# Fitting a helical minibinder to the strands and loops of a Nudix hydrolase domain

A surface that mixes oily side chains with charged ones asks two things of a binder: cover the nonpolar groups, and leave the charges with either water or a partner. This site on a Nudix hydrolase domain-containing protein from Chloroflexota posed that problem. The target's strands carried V78, I81, F93 and I95 alongside the acidic D80, while its loops placed F13 and P16 among D15, R85 and D92.

The binder had 67 residues and met the site mainly through its second and third helices. A script chose the replacements, making each design from the running best. All structures and binding effects here are model predictions, not experimental findings.

Target sequence: MRPVCPNCGWIHFVDPKVAAAVLVVRDGRVLLVRRVNEPFRGMWTLPAGFVNGGEDPAGAAIRECMEETGLSVRVTRVYDIVSGREHPRGADFVIVYQAEILGGEMKPDDDADAVEWFDKEHLPALAFLATQKVLQSFYD

Starting binder sequence: GPISFERMEYIVQAVAQNVFGLDVSDEDKRKIAKKAYELAKKLGLTDDEIELLQNLAKEVVKAWLKQ

Backbone model:
């Protein structure tokens, strides 16, 4: 039961916990990173991370992409909004941005130990239902 | 054009009813729609991006239900 404040009608609705990810596509291939952390260590996901308090979600997606892959990107549109991971420390949902590379050199860092391009026929073991859903939708 | 608050309220009500089988109070609808509307504006979603607006509303309703 939620508490109710008599002066403000306070029914506490905690803000959703949001993550932002990038979908970068080149020649029918998508950019993925291999995770260094649990859950799903060693499995592949879209470059992504939590949106910090006060941070613009598109800015978060760009920042996380640079931190994990070394690539500078520009967001072109929101591609999808999908349910977050089911792990207790996961986001409630993920904003997936389509993005294009502006520059940089591919170099895994931060929460990733590999970054690579994958086509439909050679997808690696994918972390998170969110990544699986996005890639299924993109390749359909 | 940019989504209006009233249109987000409608989408939230429709999602709550059709996806989750819920009749939410007008007060709860307004609170859920406020969160979804603020996010939609921050994301730059337009009123013709129906599927994205519905997916956003769905995820915000889910987050509200977890509380």
């Amino acid at each position: 039961m939620r508490p109710v404040c008599p002066n403000c009608g306070w029914i506490h609705f905690v803000d959703p916990k949001v993550a932002a990810a990038v979908l970068v596509v080149r020649d029918g291939r998508v950019l993925l990173v291999r995770r260094v952390n649990e859950p799903f260590r060693g499995m592949w996901t879209l470059p992504a991370g939590f949106v910090n308090g006060g941070e613009d979600p598109a800015g978060a997606a760009i920042r996380e992409c640079m931190e994990e892959t070394g690539l500078s990107v520009r967001v072109t549109r929101v591609y999808d909004i999908v349910s977050g991971r089911e792990h207790p420390r996961g986001a409630d949902f993920v904003i997936v941005y389509q993005a294009e590379i502006l520059g940089g050199e591919m170099k895994p860092d931060d929460d990733a130990d590999a970054v690579e391009w994958f086509d439909k026929e050679h997808l690696p073991a994918l972390a998170f239902l969110a990544t699986q859903k996005v890639l299924q939708s993109f390749y359909d | 054009g940019p989504i209006s608050f009233e249109r987000m309220e409608y989408i939230v009500q429709a999602v709550a009813q059709n996806v989750f089988g819920l009749d939410v109070s007008d007060e709860d609808k307004r609170k859920i729609a406020k969160k979804a509307y603020e996010l939609a504006k921050k994301l730059g979603l337009t009123d013709d991006e129906i599927e994205l607006l519905q997916n956003l509303a769905k995820e915000v309703v889910k987050a509200w239900l977890k509380q």

## Design 1: A63H and K66A

In the binder's third helix, A63 rested against target P16, and K66 formed a salt bridge with target D92. Replacing them with histidine and alanine was predicted to be advantageous, and this became the running best.

H63 contacted target F13, D15 and P16 and hydrogen-bonded to the backbone of V14. A66 only grazed target R85, and binder V60 lost contact with target F93. The histidine's wider reach may have outweighed the lost contacts, though neither replacement was tested alone.

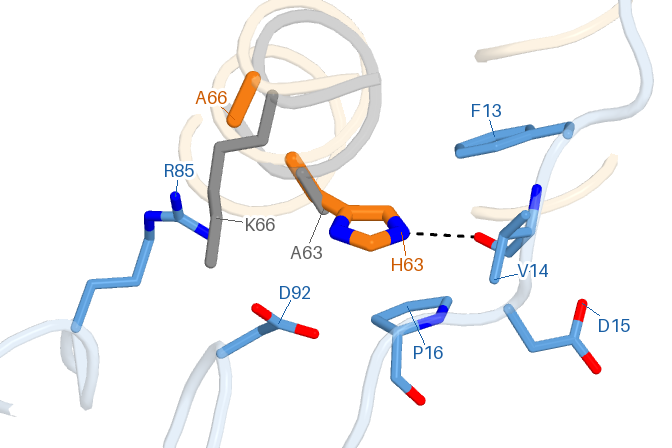
A63H and K66A near target F13, V14, D15, P16, R85 and D92, with old side chains gray, new ones orange and target residues blue. Throughout, dashed lines are the polar contacts of just the one model drawn; the text follows the consensus of the predictions, so the two can differ.

## Design 2: E27I and E59I

Binder E27 had no stable partner on the target, whereas E59 lay against target V82, S83 and F93 and hydrogen-bonded to the S83 backbone. With isoleucine at both positions, predicted affinity decreased sharply.

No reliable binding arrangement emerged. An isoleucine side chain cannot hydrogen-bond, which makes position 59 the likelier cause without clearing position 27.

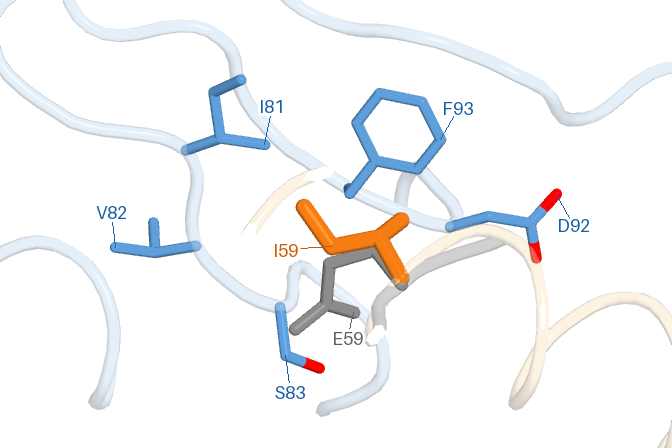
E59I overlaid on the earlier pose, with target I81, V82, S83, D92 and F93.

## Design 3: L43Y and N55Q

L43, in the binder's second helix, touched target P57 and I95. N55, in the third, hydrogen-bonded to target D80 and touched I81. The predicted effect of enlarging both was strongly negative.

The binder could not be placed with confidence. Crowding is plausible, but could have come from either position.

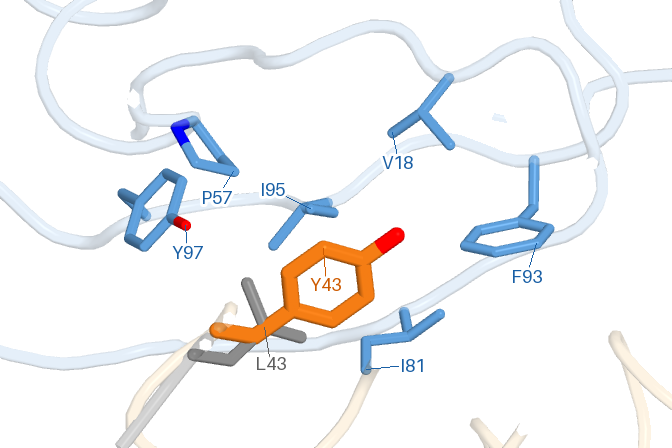
L43Y among target V18, P57, I81, F93, I95 and Y97.

## Design 4: L43A

Here binder L43 alone was changed, trimming the side chain that met target P57 and I95 to a methyl group. The design was far inferior by the score.

Its placement was uncertain. In this particular sequence, the remaining contacts may have been unable to compensate for the missing leucine.

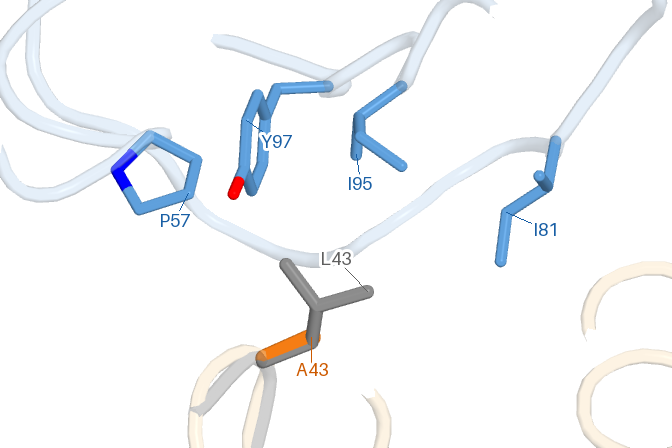
L43A overlaid on the earlier pose, with target P57, I81, I95 and Y97.

## Design 5: D23E and N55K

D23 sat in a binder loop without lasting target contact, while N55 met target D80 and I81. Predicted affinity increased with glutamate and lysine in their places, and both joined H63 and A66 in the running best.

K55 formed a salt bridge with target D80, and E23 still had no regular partner. A good fit between lysine and that acid is the natural inference, although the pair was never separated.

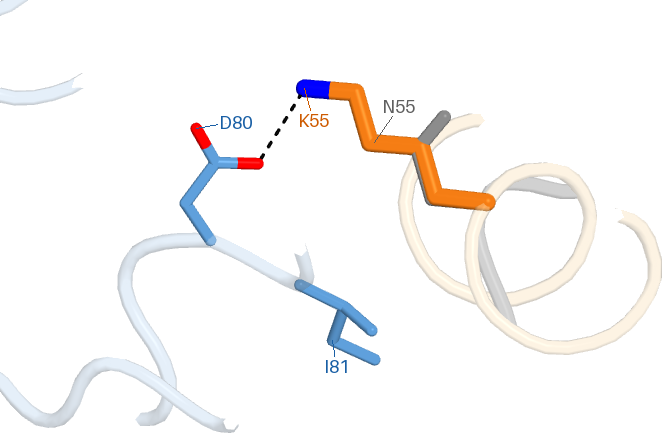
N55K beside target D80 and I81.

## Design 6: L56E and A66S

On the binder's third helix, L56 nestled against target I81 and F93, and A66 brushed target R85. Glutamate and serine at these positions were predicted to be severely damaging.

There was no dependable pose to inspect. Pressing a carboxylate against nonpolar side chains strips away its water without supplying a partner, so L56E was probably the larger problem.

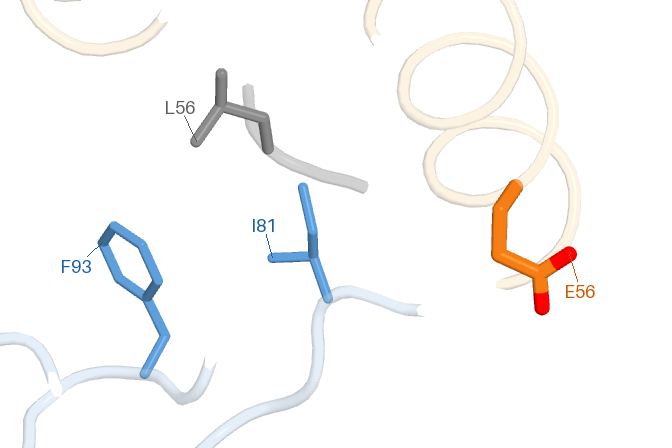
L56E overlaid on the earlier pose, with target I81 and F93.

## Design 7: L45R

L45, in the loop between the binder's second and third helices, leaned on target V78. Arginine here was inferior by the score.

A backbone-to-backbone hydrogen bond with target V78 took the place of that packing. Binder L43 left target P57 for I81 and gained a backbone hydrogen bond to Y97, while binder K35 added packing against target D15. These gains apparently did not repay the lost nonpolar contacts.

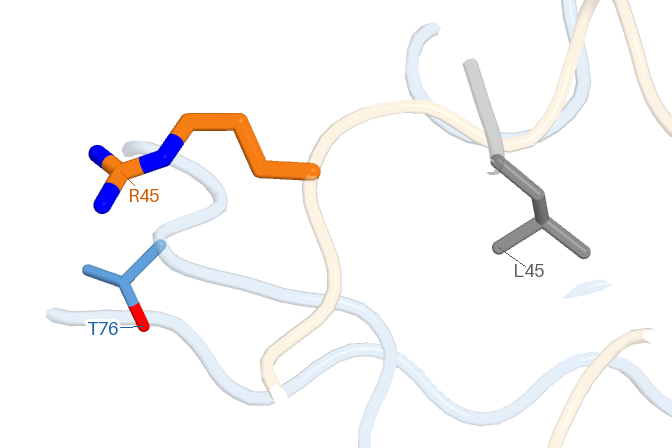
L45R near target T76, with the old binder overlaid on the new pose.

## Design 8: L52Y and K62D

Binder L52 covered target V78 and D80, while K62, farther along the third helix, only skimmed target S83 and R85. Predicted affinity decreased steeply when they became tyrosine and aspartate.

The complex had no trustworthy geometry. Tyrosine may have been too bulky for the leucine's space, though the charge reversal at 62 could also have mattered.

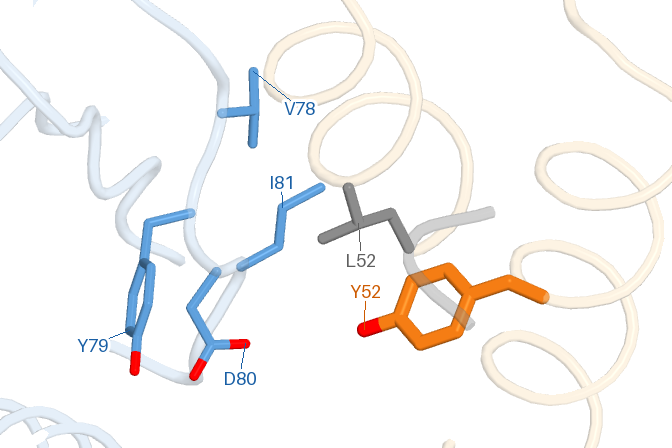
L52Y overlaid on the earlier pose, with target V78, Y79, D80 and I81.

## Design 9: L45Y and L52T

These two binder leucines both touched target V78, and L52 also reached D80. Exchanging them for tyrosine and threonine had a large negative predicted effect.

Where the binder would sit remained unresolved. One side chain grew while the other became smaller and more polar, which may have spoiled their shared fit around target V78.

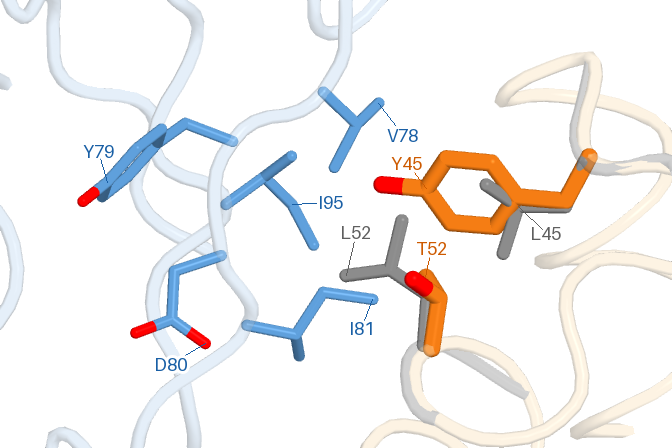
L45Y and L52T overlaid on the earlier pose, with target V78, Y79, D80, I81 and I95.

## Design 10: K35R and L56H

K35, in the binder's second helix, lay along target F13 and P16 and made a salt bridge with D15. Binder L56 contacted target I81 and F93. The double replacement was predicted to be highly damaging.

No convincing pose was found. The polar histidine ring may have suited the nonpolar patch poorly, with arginine possibly adding to the cost.

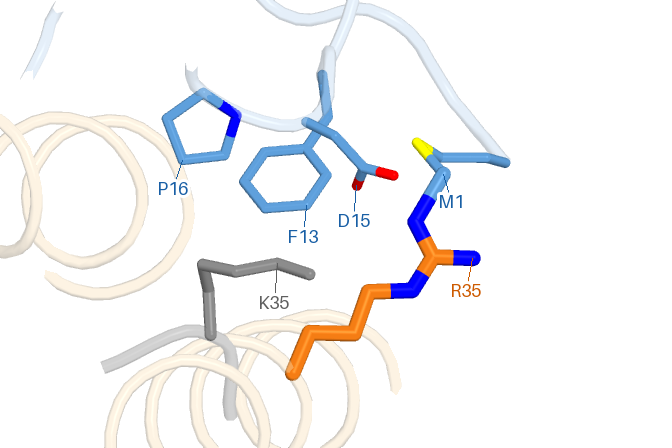
K35R with target M1, F13, D15 and P16.

## Design 11: K55L and V60I

Binder K55 supplied the salt bridge to target D80, and V60, on the same helix, touched target F13. Leucine and isoleucine in their places decreased predicted affinity.

The binder adopted a different pose, with L55 just reaching target V18 and F93, and I60 just reaching target I81. Losing the charge pair may have let the helix move, but V60I was not tested separately.

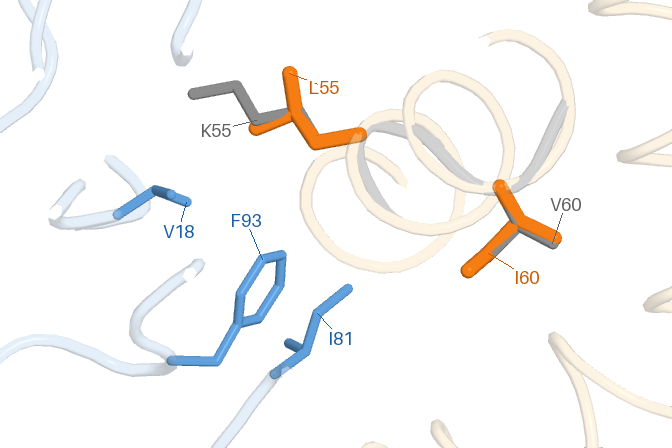
K55L and V60I near target V18, I81 and F93, with the old binder overlaid on the new pose.

## Design 12: K55R

This replacement kept a positive charge at binder position 55, where lysine paired with target D80. By the score, it was far inferior to the running best.

R55 still formed the salt bridge, so the contacts do not explain the drop. Charge alone was evidently not enough at this position.

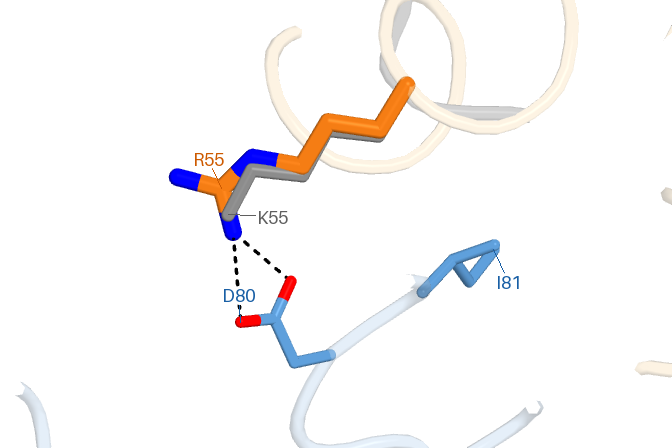
K55R beside target D80 and I81.

## Design 13: K31D and Q67Y

K31, in the binder's second helix, made glancing contact with target I11 and F13. The binder's terminal Q67 touched target R2 and V14 and shared backbone hydrogen bonds with M1 and R2. Aspartate and tyrosine here had a strongly negative predicted effect.

The pose was too uncertain to interpret. Either the reversed charge or the bulky ring might have disturbed the fit near the target's N terminus.

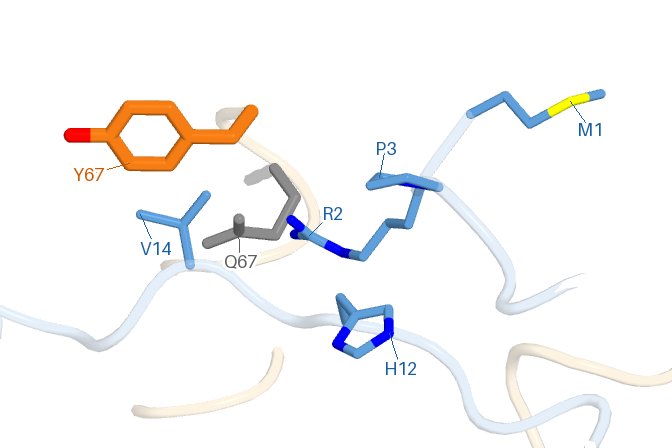
Q67Y with target M1, R2, P3, H12 and V14.

## Design 14: W64I and A66L

Near the end of the binder's third helix, W64 pressed against target R2 and F13, while A66 lightly met target R85. The two replacements were predicted to be damaging.

I64 made a backbone hydrogen bond to target R2, which L66 grazed. Binder positions 60, 63 and 64 all lost their packing with target F13, and binder Q67 came off target V14. Target R85 gained a salt bridge and a backbone hydrogen bond with binder E59, but also lay near the like charge of binder K62. Uncovering target F13 was plausibly the main cost.

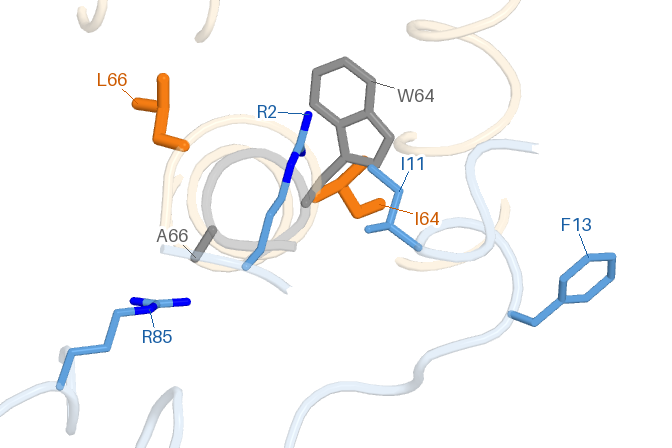
W64I and A66L with target R2, I11, F13 and R85.

## Design 15: K34Q and K35T

Binder K34 had no consistent target contact, while its neighbor K35 engaged target F13, D15 and P16. Replacing both lysines was predicted to be tolerated, with essentially no change, and the running best stayed as it was.

T35 kept only the contact with target P16, and binder V60 shifted from target F13 to F93. The salt bridge to target D15 therefore seemed dispensable in this setting.

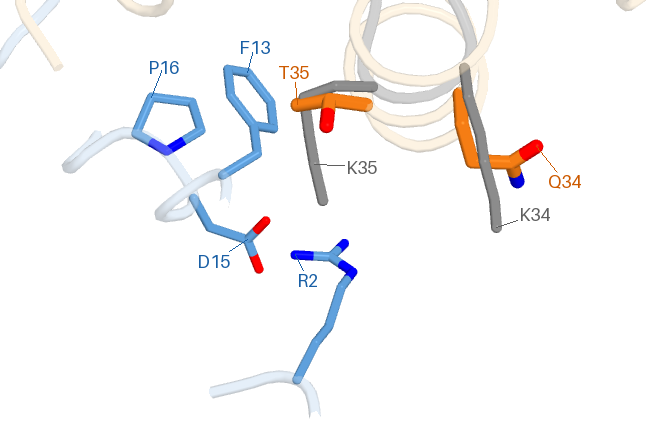
K34Q and K35T with target R2, F13, D15 and P16.

## Design 16: K42G and K55W

K42, in the binder's second helix, rested on target P57, and K55 paired with target D80. With glycine and tryptophan substituted, predicted affinity decreased greatly.

No well-defined complex resulted. Glycine tends to loosen helices, and tryptophan offers bulk but no charge, so either could have contributed.

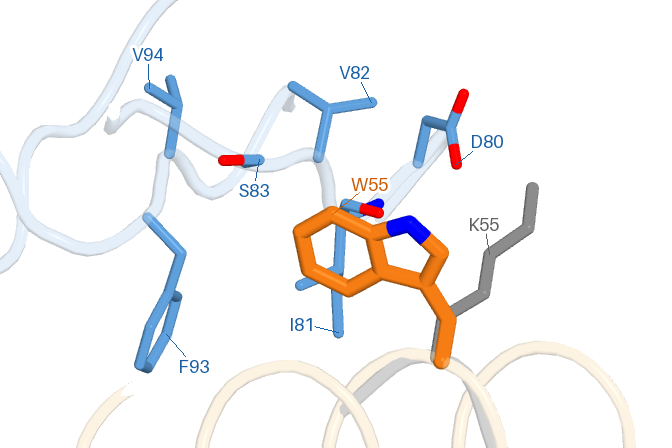
K55W overlaid on the earlier pose, with target D80, I81, V82, S83, F93 and V94.

## Design 17: K35R

This time arginine was the only replacement, at the binder lysine that met target F13, D15 and P16. The predicted effect was negative.

R35 retained target F13 and the D15 salt bridge but lost P16. Binder V60 also lost target F13, and binder W64 lost target R2, suggesting a looser local fit. The drop was milder than in design 10, implying that L56H had added harm there.

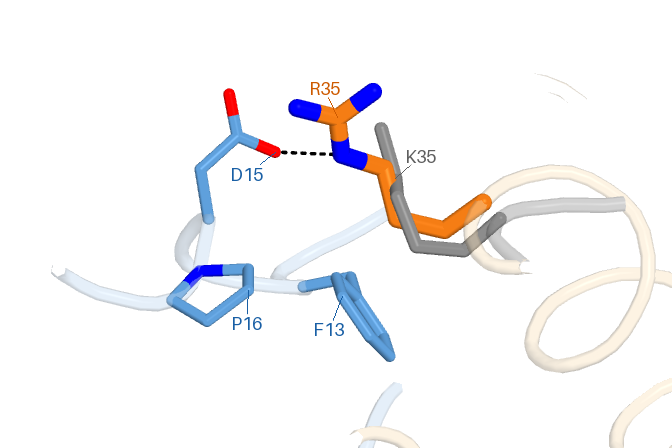
K35R beside target F13, D15 and P16.

## Design 18: L43A

Binder L43, still against target P57 and I95, was again shortened to alanine, now in a sequence carrying E23 and K55. The result was superior by the score and became the running best.

A43 made a backbone hydrogen bond to target Y97, and binder K35 gained packing against target D15. Only D23E and N55K distinguished this from design 4, where the same replacement fared very badly. Perhaps the K55 salt bridge held the binder in place, allowing the smaller residue to bring its backbone closer.

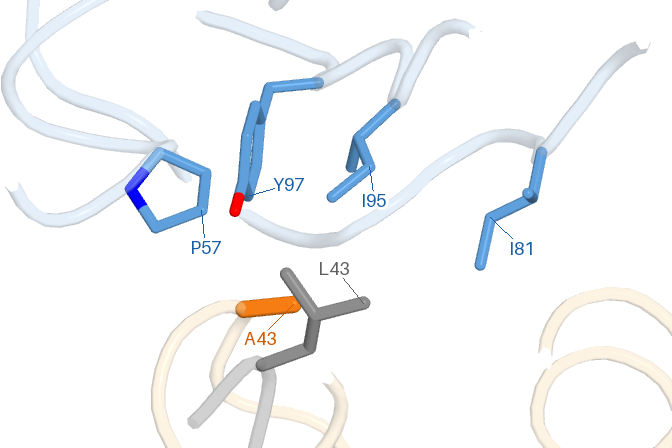
L43A with target P57, I81, I95 and Y97.

## Design 19: E59H

In the running best, binder E59 touched target S83 and F93 and held R85 through a salt bridge and a backbone hydrogen bond. Histidine at this position decreased predicted affinity and was not kept.

H59 lay against target V82, S83 and F93 but made neither link to R85, and binder L56 lost target I81. A mostly neutral ring probably could not substitute for the acid's polar interactions.

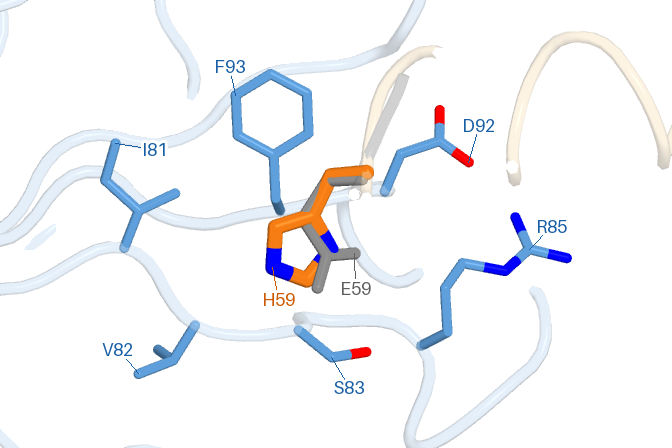
E59H among target I81, V82, S83, R85, D92 and F93.

## The overall best: D23E, L43A, N55K, A63H and K66A

Design 18 was the best overall. It was far superior to the starting binder by the score, and its interface was predicted with confidence.

Final binder sequence: GPISFERMEYIVQAVAQNVFGLEVSDEDKRKIAKKAYELAKKAGLTDDEIELLQKLAKEVVKHWLAQ

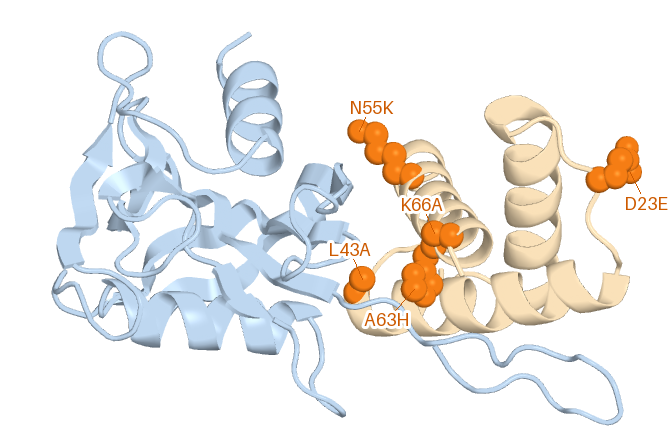
The final complex, with the target pale blue, the binder pale orange and side chains that differ from the start as orange spheres.

## What this target wants from a binder

The predictions favored leucines over the target's strands: binder L45 and L52 on target V78, and binder L56 on target I81 and F93. Every design that put a charged, polar or aromatic residue at these positions fared worse, though most carried a second replacement.

Around that nonpolar center, they favored particular charge partners, with lysine at binder position 55 for target D80 and glutamate at 59 for target R85. Arginine was a poor stand-in for lysine at both 55 and 35, even with the salt bridges intact. The charge at 35 itself appeared optional, since threonine was tolerated alongside K34Q.

At the target loop from F13 to P16, the preferred design used binder H63, W64 and Q67 to cover F13, with H63 and Q67 also hydrogen-bonding to the target's V14 backbone. This argues for keeping rings and hydrogen-bonding groups there, although the evidence came from paired replacements.

At binder position 43, the predictions favored alanine, with a backbone hydrogen bond to target Y97, but only once E23 and K55 were present. They support a small side chain there in that company, and caution against trimming it in isolation.